Binder design notes: a minibinder against an Rrf2 family transcriptional regulator

The target is an Rrf2 family transcriptional regulator from Alphaproteobacteria, and the binder is a 76-residue minibinder.

Target sequence: MFKFSKKMIYAVEAVVYVALHGKTAPVQSRAITGRQQIPERYLEQVLQRLVRCDILKGVRGPRGGYRLARPAERISIGEIVGVIRGLDGGDESNEHESASELGELIVLPIFEGLDREVMERLDRVLVADLLQQAQAGNSDTSDHSASPAQILQRA

Starting binder sequence: SSNISEEELLEAIKEFMAFKKRGELDEFAAQFTLDEIEDILDALEEYRKEEDDPKILDRMDQMFFFLYEVKEEMQQ

Predicted starting complex, target first:
Amino acid sequence: MFKFSKKMIYAVEAVVYVALHGKTAPVQSRAITGRQQIPERYLEQVLQRLVRCDILKGVRGPRGGYRLARPAERISIGEIVGVIRGLDGGDESNEHESASELGELIVLPIFEGLDREVMERLDRVLVADLLQQAQAGNSDTSDHSASPAQILQRA
Amino acid sequence: SSNISEEELLEAIKEFMAFKKRGELDEFAAQFTLDEIEDILDALEEYRKEEDDPKILDRMDQMFFFLYEVKEEMQQ
Repeated sequence: MFKFSKKMIYAVEAVVYVALHGKTAPVQSRAITGRQQIPERYLEQVLQRLVRCDILKGVRGPRGGYRLARPAERISIGEIVGVIRGLDGGDESNEHESASELGELIVLPIFEGLDREVMERLDRVLVADLLQQAQAGNSDTSDHSASPAQILQRA
Repeated sequence: SSNISEEELLEAIKEFMAFKKRGELDEFAAQFTLDEIEDILDALEEYRKEEDDPKILDRMDQMFFFLYEVKEEMQQ
């Protein structure tokens, strides 16, 4: 079954923050951790995985940091989540983890189908969409003007 | 520099992946004290900088996030 993890949320937040604030200069990891109250050690590992997977690009030097590796219109939330969900324990067991034929043939496919649907919906949400929503909500924390569900209804 | 050699770390990664395949990560984590987990996390951070094999890097990442979260739970 699909599991929402803190690192998935942190990864999406980090990419959107970089998209929002990295237009003229790279975004430093300290800027991300200070705003999102994410432990720096944890966030650095998330950011480096995103660089390795061509979602972010590292920029060296004292004015360095992170930028988007691709335009925000070409990065989906599903892609970010997919890169990060592979880090969760127990989800990569491809050996027979089902205890029964009923579980394997009837029950597990229901959950796999839901997981696929979630990922397909996330694939339709772009970093550009979240960036646009973040900019439109620039009166900032307008507490309930938009929700992730509204974004996920896209199509 | 870490207290764990690169060879020891690579063996720990192999063991992690074997336990993960069996769905036994709780048993894997139970082998270590908090201090030992911290040593492994330090080694992962250090040796990751020198590693170029994307398969090994992926496994290092998986082990790092798993053990980091175990550490956080143990400190609660």

The structures and the effects on binding described here are all computed predictions from a structural model; they are plausible, but none has been checked by experiment.

Trial 1 made the mutation K21->F in helix 1 of the binder. Under this variant, interaction with the target was predicted to be disfavored, so the starting design stayed the running best. Neither K21 nor F21 held a steady contact with the target. Elsewhere, binder D58 gained a salt bridge with target R52, and the side chain of binder Q62 gained an H-bond to the backbone of target G86. Those gains did not rescue the variant, and the contacts do not explain its result.

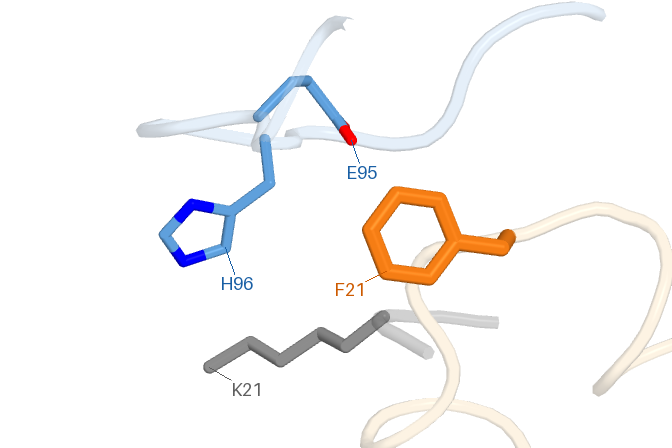
K21->F, with the old side chain in gray, the new one in orange and target residues E95 and H96 in blue; the old binder is laid onto the new pose. Here and below, any dashes link polar atoms that lie close in one sampled model; only those that persist from model to model count as bonds in the text.

Trial 2 made the mutation K71->M in helix 4 of the binder. For K71->M, predicted binding to the target was higher, and the variant became the running best. K71 had sat close to target R41, two positive charges side by side. M71 is uncharged and made no steady contact of its own. The gain therefore probably came from removing a repulsion rather than from adding a new attraction.

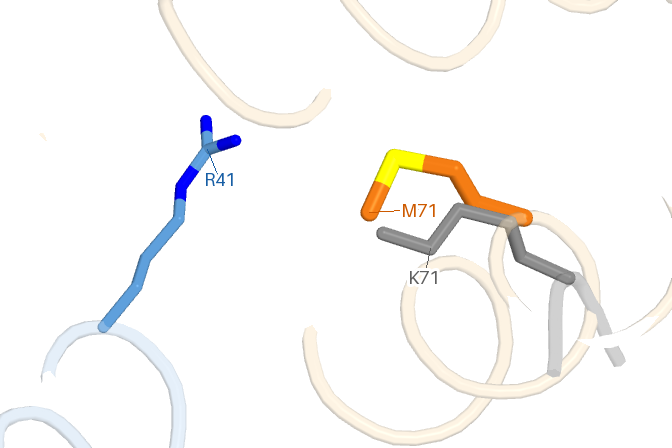
K71->M beside target residue R41.

Trial 3 returned to helix 1 with the mutation K21->L. Swapped into the running best, the change was predicted to impair binding to the target severely, and it was not kept. K21 had only grazed target S93, and L21 only grazed target E97. Binder K20 lost its packing on target G89, while D58 and Q62 gained the same contacts with R52 and G86 as in trial 1. As with F21, a greasy side chain replaced a charged one. That may matter near the acidic residues of this loop, but such slight contacts do not account for so large a loss.

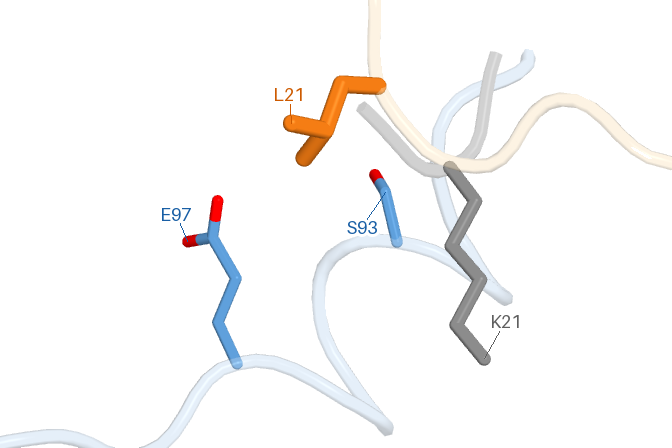
K21->L with target residues S93 and E97.

Trial 4 made the mutation Y68->L in helix 4. Its predicted effect on binding was strongly unfavorable, and Y68 stayed. Y68 had packed on target R41 and Y42. The model could not place the variant reliably, so no new contacts can be read from it. Leucine lacks both the aromatic ring and the hydroxyl of tyrosine, and the loss of the broad ring against R41 and Y42 is a likely reason.

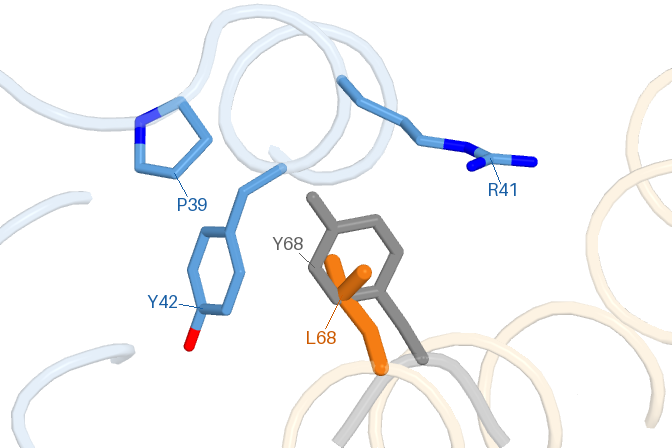
Y68->L with target residues P39, R41 and Y42.

Trial 5 made the mutation D58->R in helix 4, reversing the charge. Under this variant, interaction with the target was predicted to be disfavored, and the running best kept D58. D58 had formed a salt bridge with target R49. R58 packed on R49 instead, with like charges close together. It also gained a salt bridge with target E92 and a side-chain H-bond to the backbone of G86. Q62 gained an H-bond to that same backbone, while binder D61 lost its packing on target L87. The new contacts apparently did not repay the cost of swapping an attraction to R49 for a repulsion.

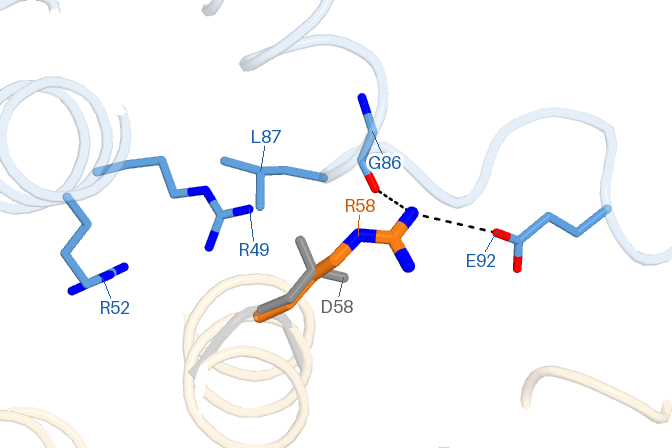
D58->R with target residues R49, R52, G86, L87 and E92.

Trial 6 made the mutation F64->W in helix 4. For F64->W, predicted binding to the target was higher, and W64 was carried forward. F64 had packed only on target Q45, whereas W64 packed on R41, Y42 and Q45. In exchange, binder E45 and Y68 no longer packed on R41. The larger aromatic surface of tryptophan, covering more of the target, probably outweighed those losses.

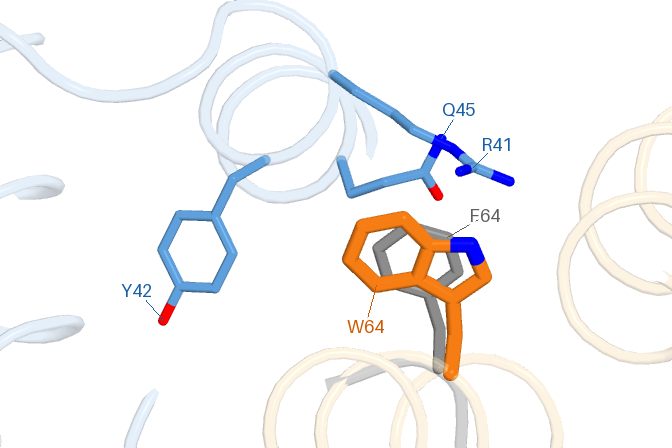
F64->W with target residues R41, Y42 and Q45.

Trial 7 made the mutation K20->Q in helix 1. Swapped into the running best, the change was predicted not to alter binding to the target, and K20 was retained. K20 had packed on target G89, and Q20 merely brushed it. Losing both the positive charge and most of this contact made no clear difference, which suggests that the position contributed little.

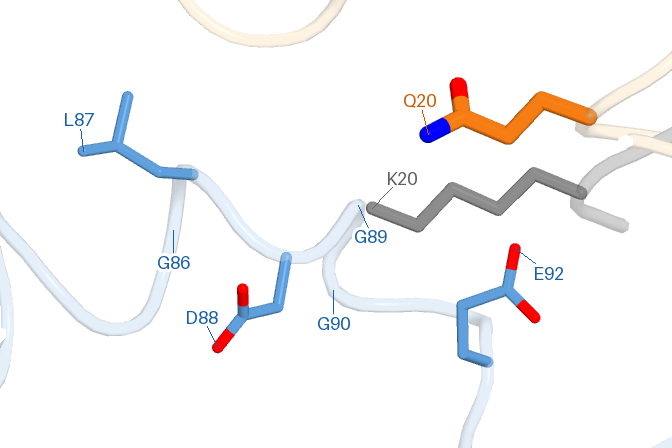
K20->Q with target residues G86, L87, D88, G89, G90 and E92.

Trial 8 made the mutation E45->A in helix 3 of the binder. Its predicted effect on binding was unfavorable, and E45 was kept. E45 had formed a salt bridge with target R41. A45 has no charge to offer and only skimmed target Q45. Binder D61 also lost its salt bridge with target R52. The missing negative charge opposite R41 is a likely reason, though the change at D61 may have added to the loss.

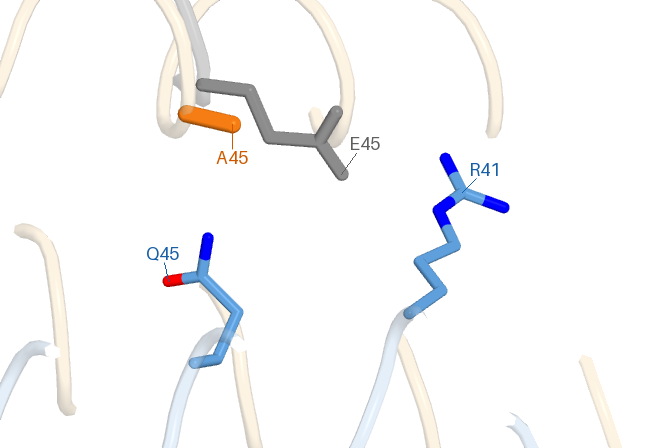
E45->A with target residues R41 and Q45.

Trial 9 made the mutation E69->V in helix 4. Under this variant, interaction with the target was predicted to be strongly disfavored, and the running best was unchanged. E69 had formed a salt bridge with target K7. Valine cannot form one, and the model gave no dependable placement for the variant. Leaving K7 without its negative partner probably contributed.

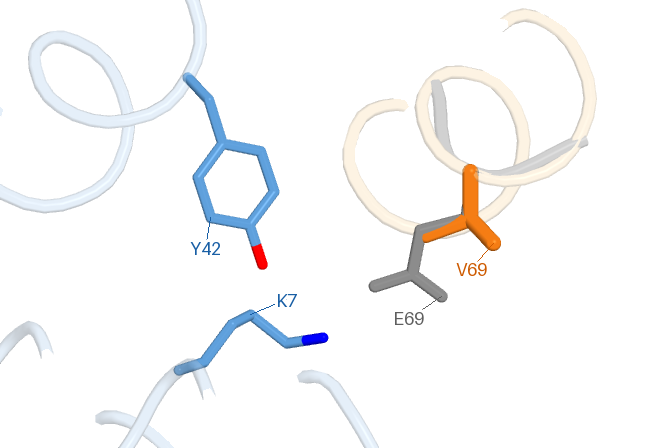
E69->V with target residues K7 and Y42, the variant laid onto the earlier design's pose.

Trial 10 made the mutation K21->R in helix 1. For K21->R, predicted binding to the target was steady, and K21 remained in place. K21 had just touched target N94 and H96, and R21 just touched E95. Binder K20 gained a side-chain H-bond to the backbone of target D88. Here the positive charge was preserved, unlike in the F and L variants, and that may be why nothing was lost.

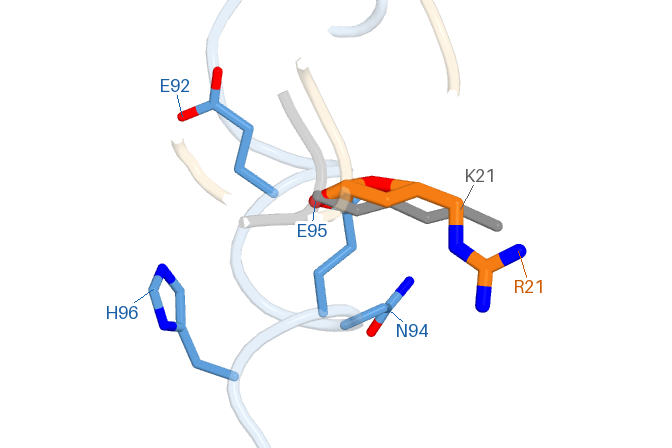
K21->R with target residues E92, N94, E95 and H96.

Trial 11 made the mutation E69->L in helix 4. Swapped into the running best, the change was predicted to impair binding to the target severely, and E69 stayed. The salt bridge with target K7 was again what the original residue had supplied, and again the variant could not be placed reliably. Leucine is larger than valine but equally uncharged, so the missing charge seems a better explanation than side-chain size.

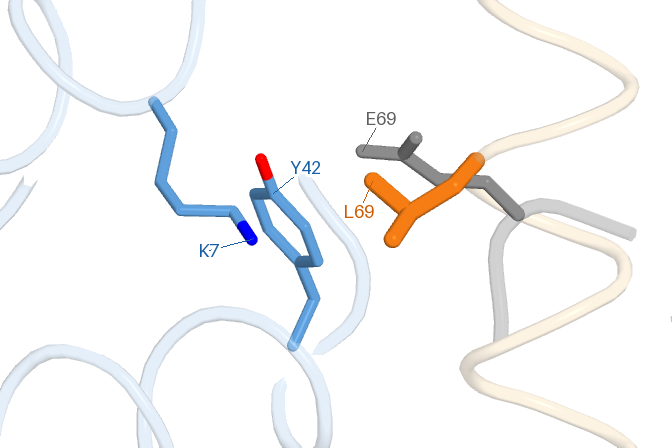
E69->L with target residues K7 and Y42.

Trial 12 made the mutation E45->D in helix 3. Its predicted effect on binding was null, and E45 was retained. D45 kept the salt bridge with target R41. Binder D61 gained an H-bond to target Q45, while binder L41 lost its packing on R41. Read beside E45->A, this suggests that the negative charge matters more here than the length of the side chain.

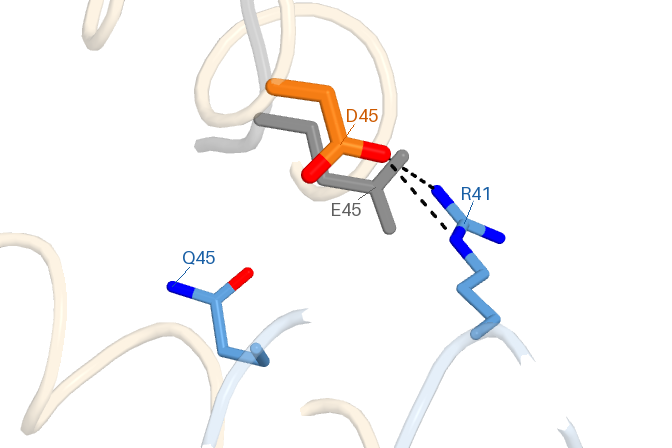
E45->D with target residues R41 and Q45.

Trial 13 made the mutation F65->W in helix 4. Under this variant, interaction with the target was predicted to be strongly disfavored, and F65 was kept. F65 had packed on target K7, Y42, Q45, V46 and L87, and W65 packed on the same five. However, binder Q62 lost its packing on L87, and W64 lost its packing on Y42. The bulkier ring may have crowded its neighbors, since its own contacts were all preserved.

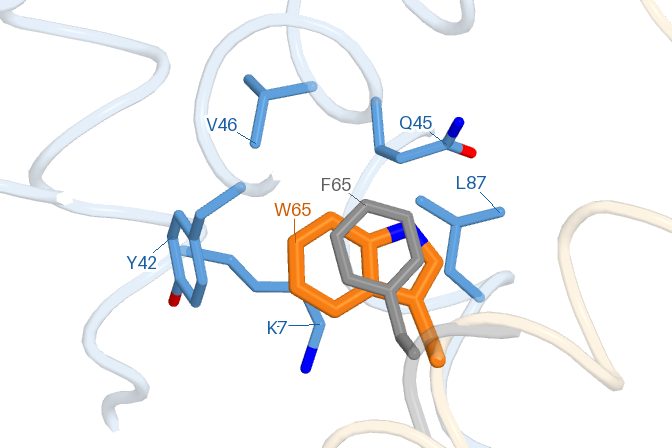
F65->W with target residues K7, Y42, Q45, V46 and L87.

Trial 14 made the mutation L41->W in helix 3. For L41->W, predicted binding to the target was much lower, and the running best kept L41. Both L41 and W41 packed on target R41, but binder E38 lost its salt bridge with that arginine. The size of tryptophan may be the problem, although the contacts alone do not settle it.

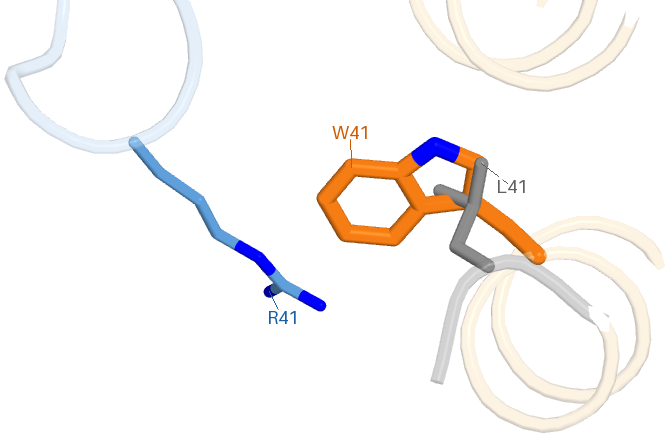
L41->W with target residue R41.

Trial 15 made the mutation F65->Q in helix 4. Swapped into the running best, the change was predicted to impair binding to the target severely, and F65 stayed. F65 had packed on K7, Y42, Q45, V46 and L87 of the target, and the model could not settle on a placement for the glutamine variant. A polar, non-aromatic side chain is probably a poor substitute at a position with so much packing.

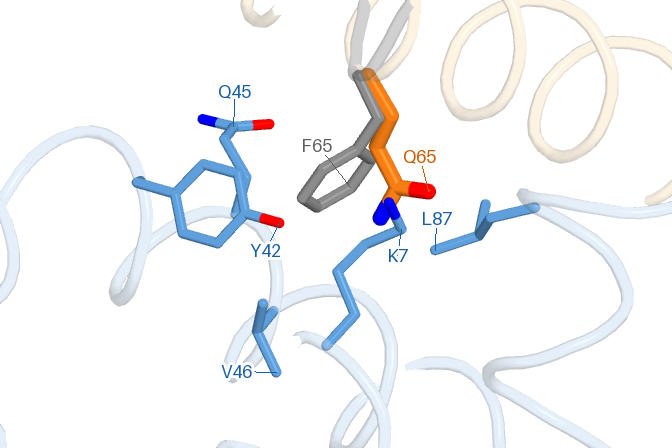
F65->Q with target residues K7, Y42, Q45, V46 and L87, the variant laid onto the earlier design's pose.

Trial 16 made the mutation R48->K in helix 3. Its predicted effect on binding was favorable, and K48 joined the running best. R48 had packed on target Q48 and sat close to the like-charged R52. K48 was still close to R52, but it formed an H-bond to target Q45. That new bond may explain the gain; relief from repulsion is a weaker explanation, because the two positive charges remained close.

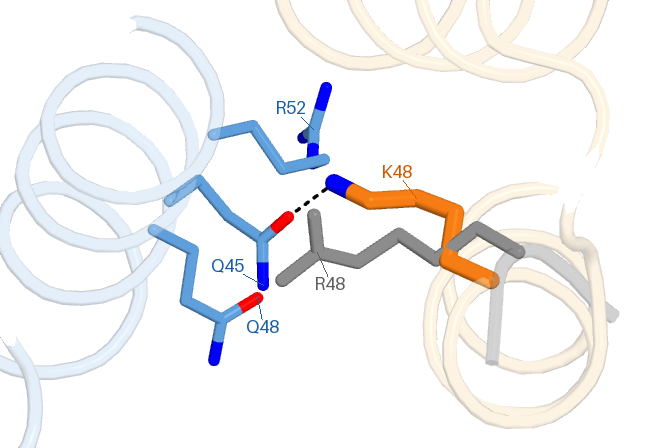
R48->K with target residues Q45, Q48 and R52.

Trial 17 made the mutation E24->R in helix 2 of the binder. Under this variant, interaction with the target was predicted to be unaffected, and E24 was retained. Neither residue made a steady contact with the target, though binder D61 lost its packing on L87. A charge reversal with so little effect fits a position away from the interface.

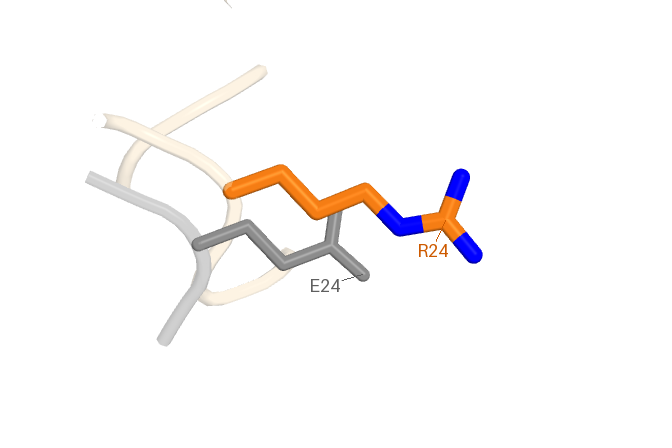
E24->R, with no target residue close enough to be drawn.

Trial 18 made the mutation L41->I in helix 3. For L41->I, predicted binding to the target was steady, and L41 remained. L41 had packed on target R41, while I41 only grazed it, and binder E38 again lost its salt bridge with R41. Since the same loss accompanied a steady result here, it cannot by itself explain the large drop with L41->W.

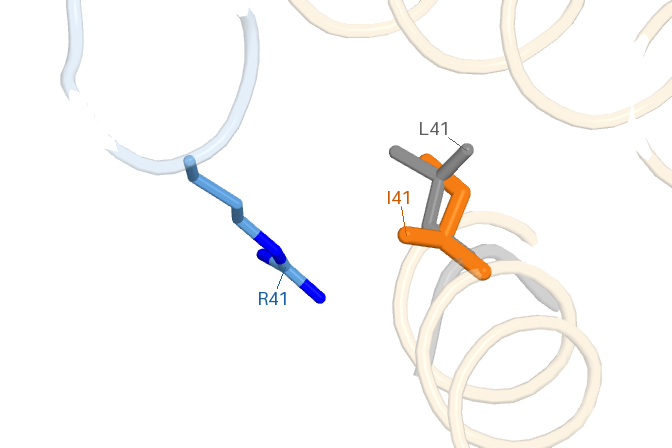
L41->I with target residue R41.

The overall best was therefore the design from trial 16, which carries K71->M, F64->W and R48->K. Its predicted binding was far better than that of the starting design.

Final binder sequence: SSNISEEELLEAIKEFMAFKKRGELDEFAAQFTLDEIEDILDALEEYKKEEDDPKILDRMDQMWFFLYEVMEEMQQ

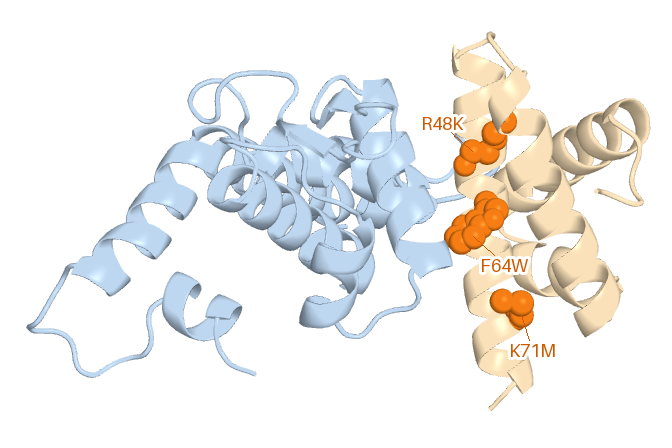
The whole final complex, with the target in pale blue, the binder in pale orange and the side chains that differ from the start as orange spheres.

What does this target want from a binder? Its contact surface is rich in positive charge, and the predictions favor acidic side chains opposite it. Binder position 69 needs an acid for target K7, since both uncharged replacements were predicted to be far worse. Position 45 needs one for R41, and either E or D served. D58 suits R49 better than arginine did. E38, D42 and D61 also form salt bridges in the final model, but they were never mutated.

The predictions also favor a well-fitted aromatic patch on helix 4. Position 65 wants phenylalanine, as both the larger W and the polar Q were predicted to be far worse. Position 64 favors W over F, and position 68 favors Y over L. On helix 3, position 41 accepts L or I but not W.

Extra positive charge near the target's arginines is best avoided, as positions 71 and 58 suggest. It is not a strict rule, because K48 sits near R52 and was still preferred to arginine. At position 21 the predictions favor a positive charge over a greasy side chain, for reasons the contacts leave unclear. Positions 20 and 24 tolerated the single change tried at each, so they seem to offer less to gain.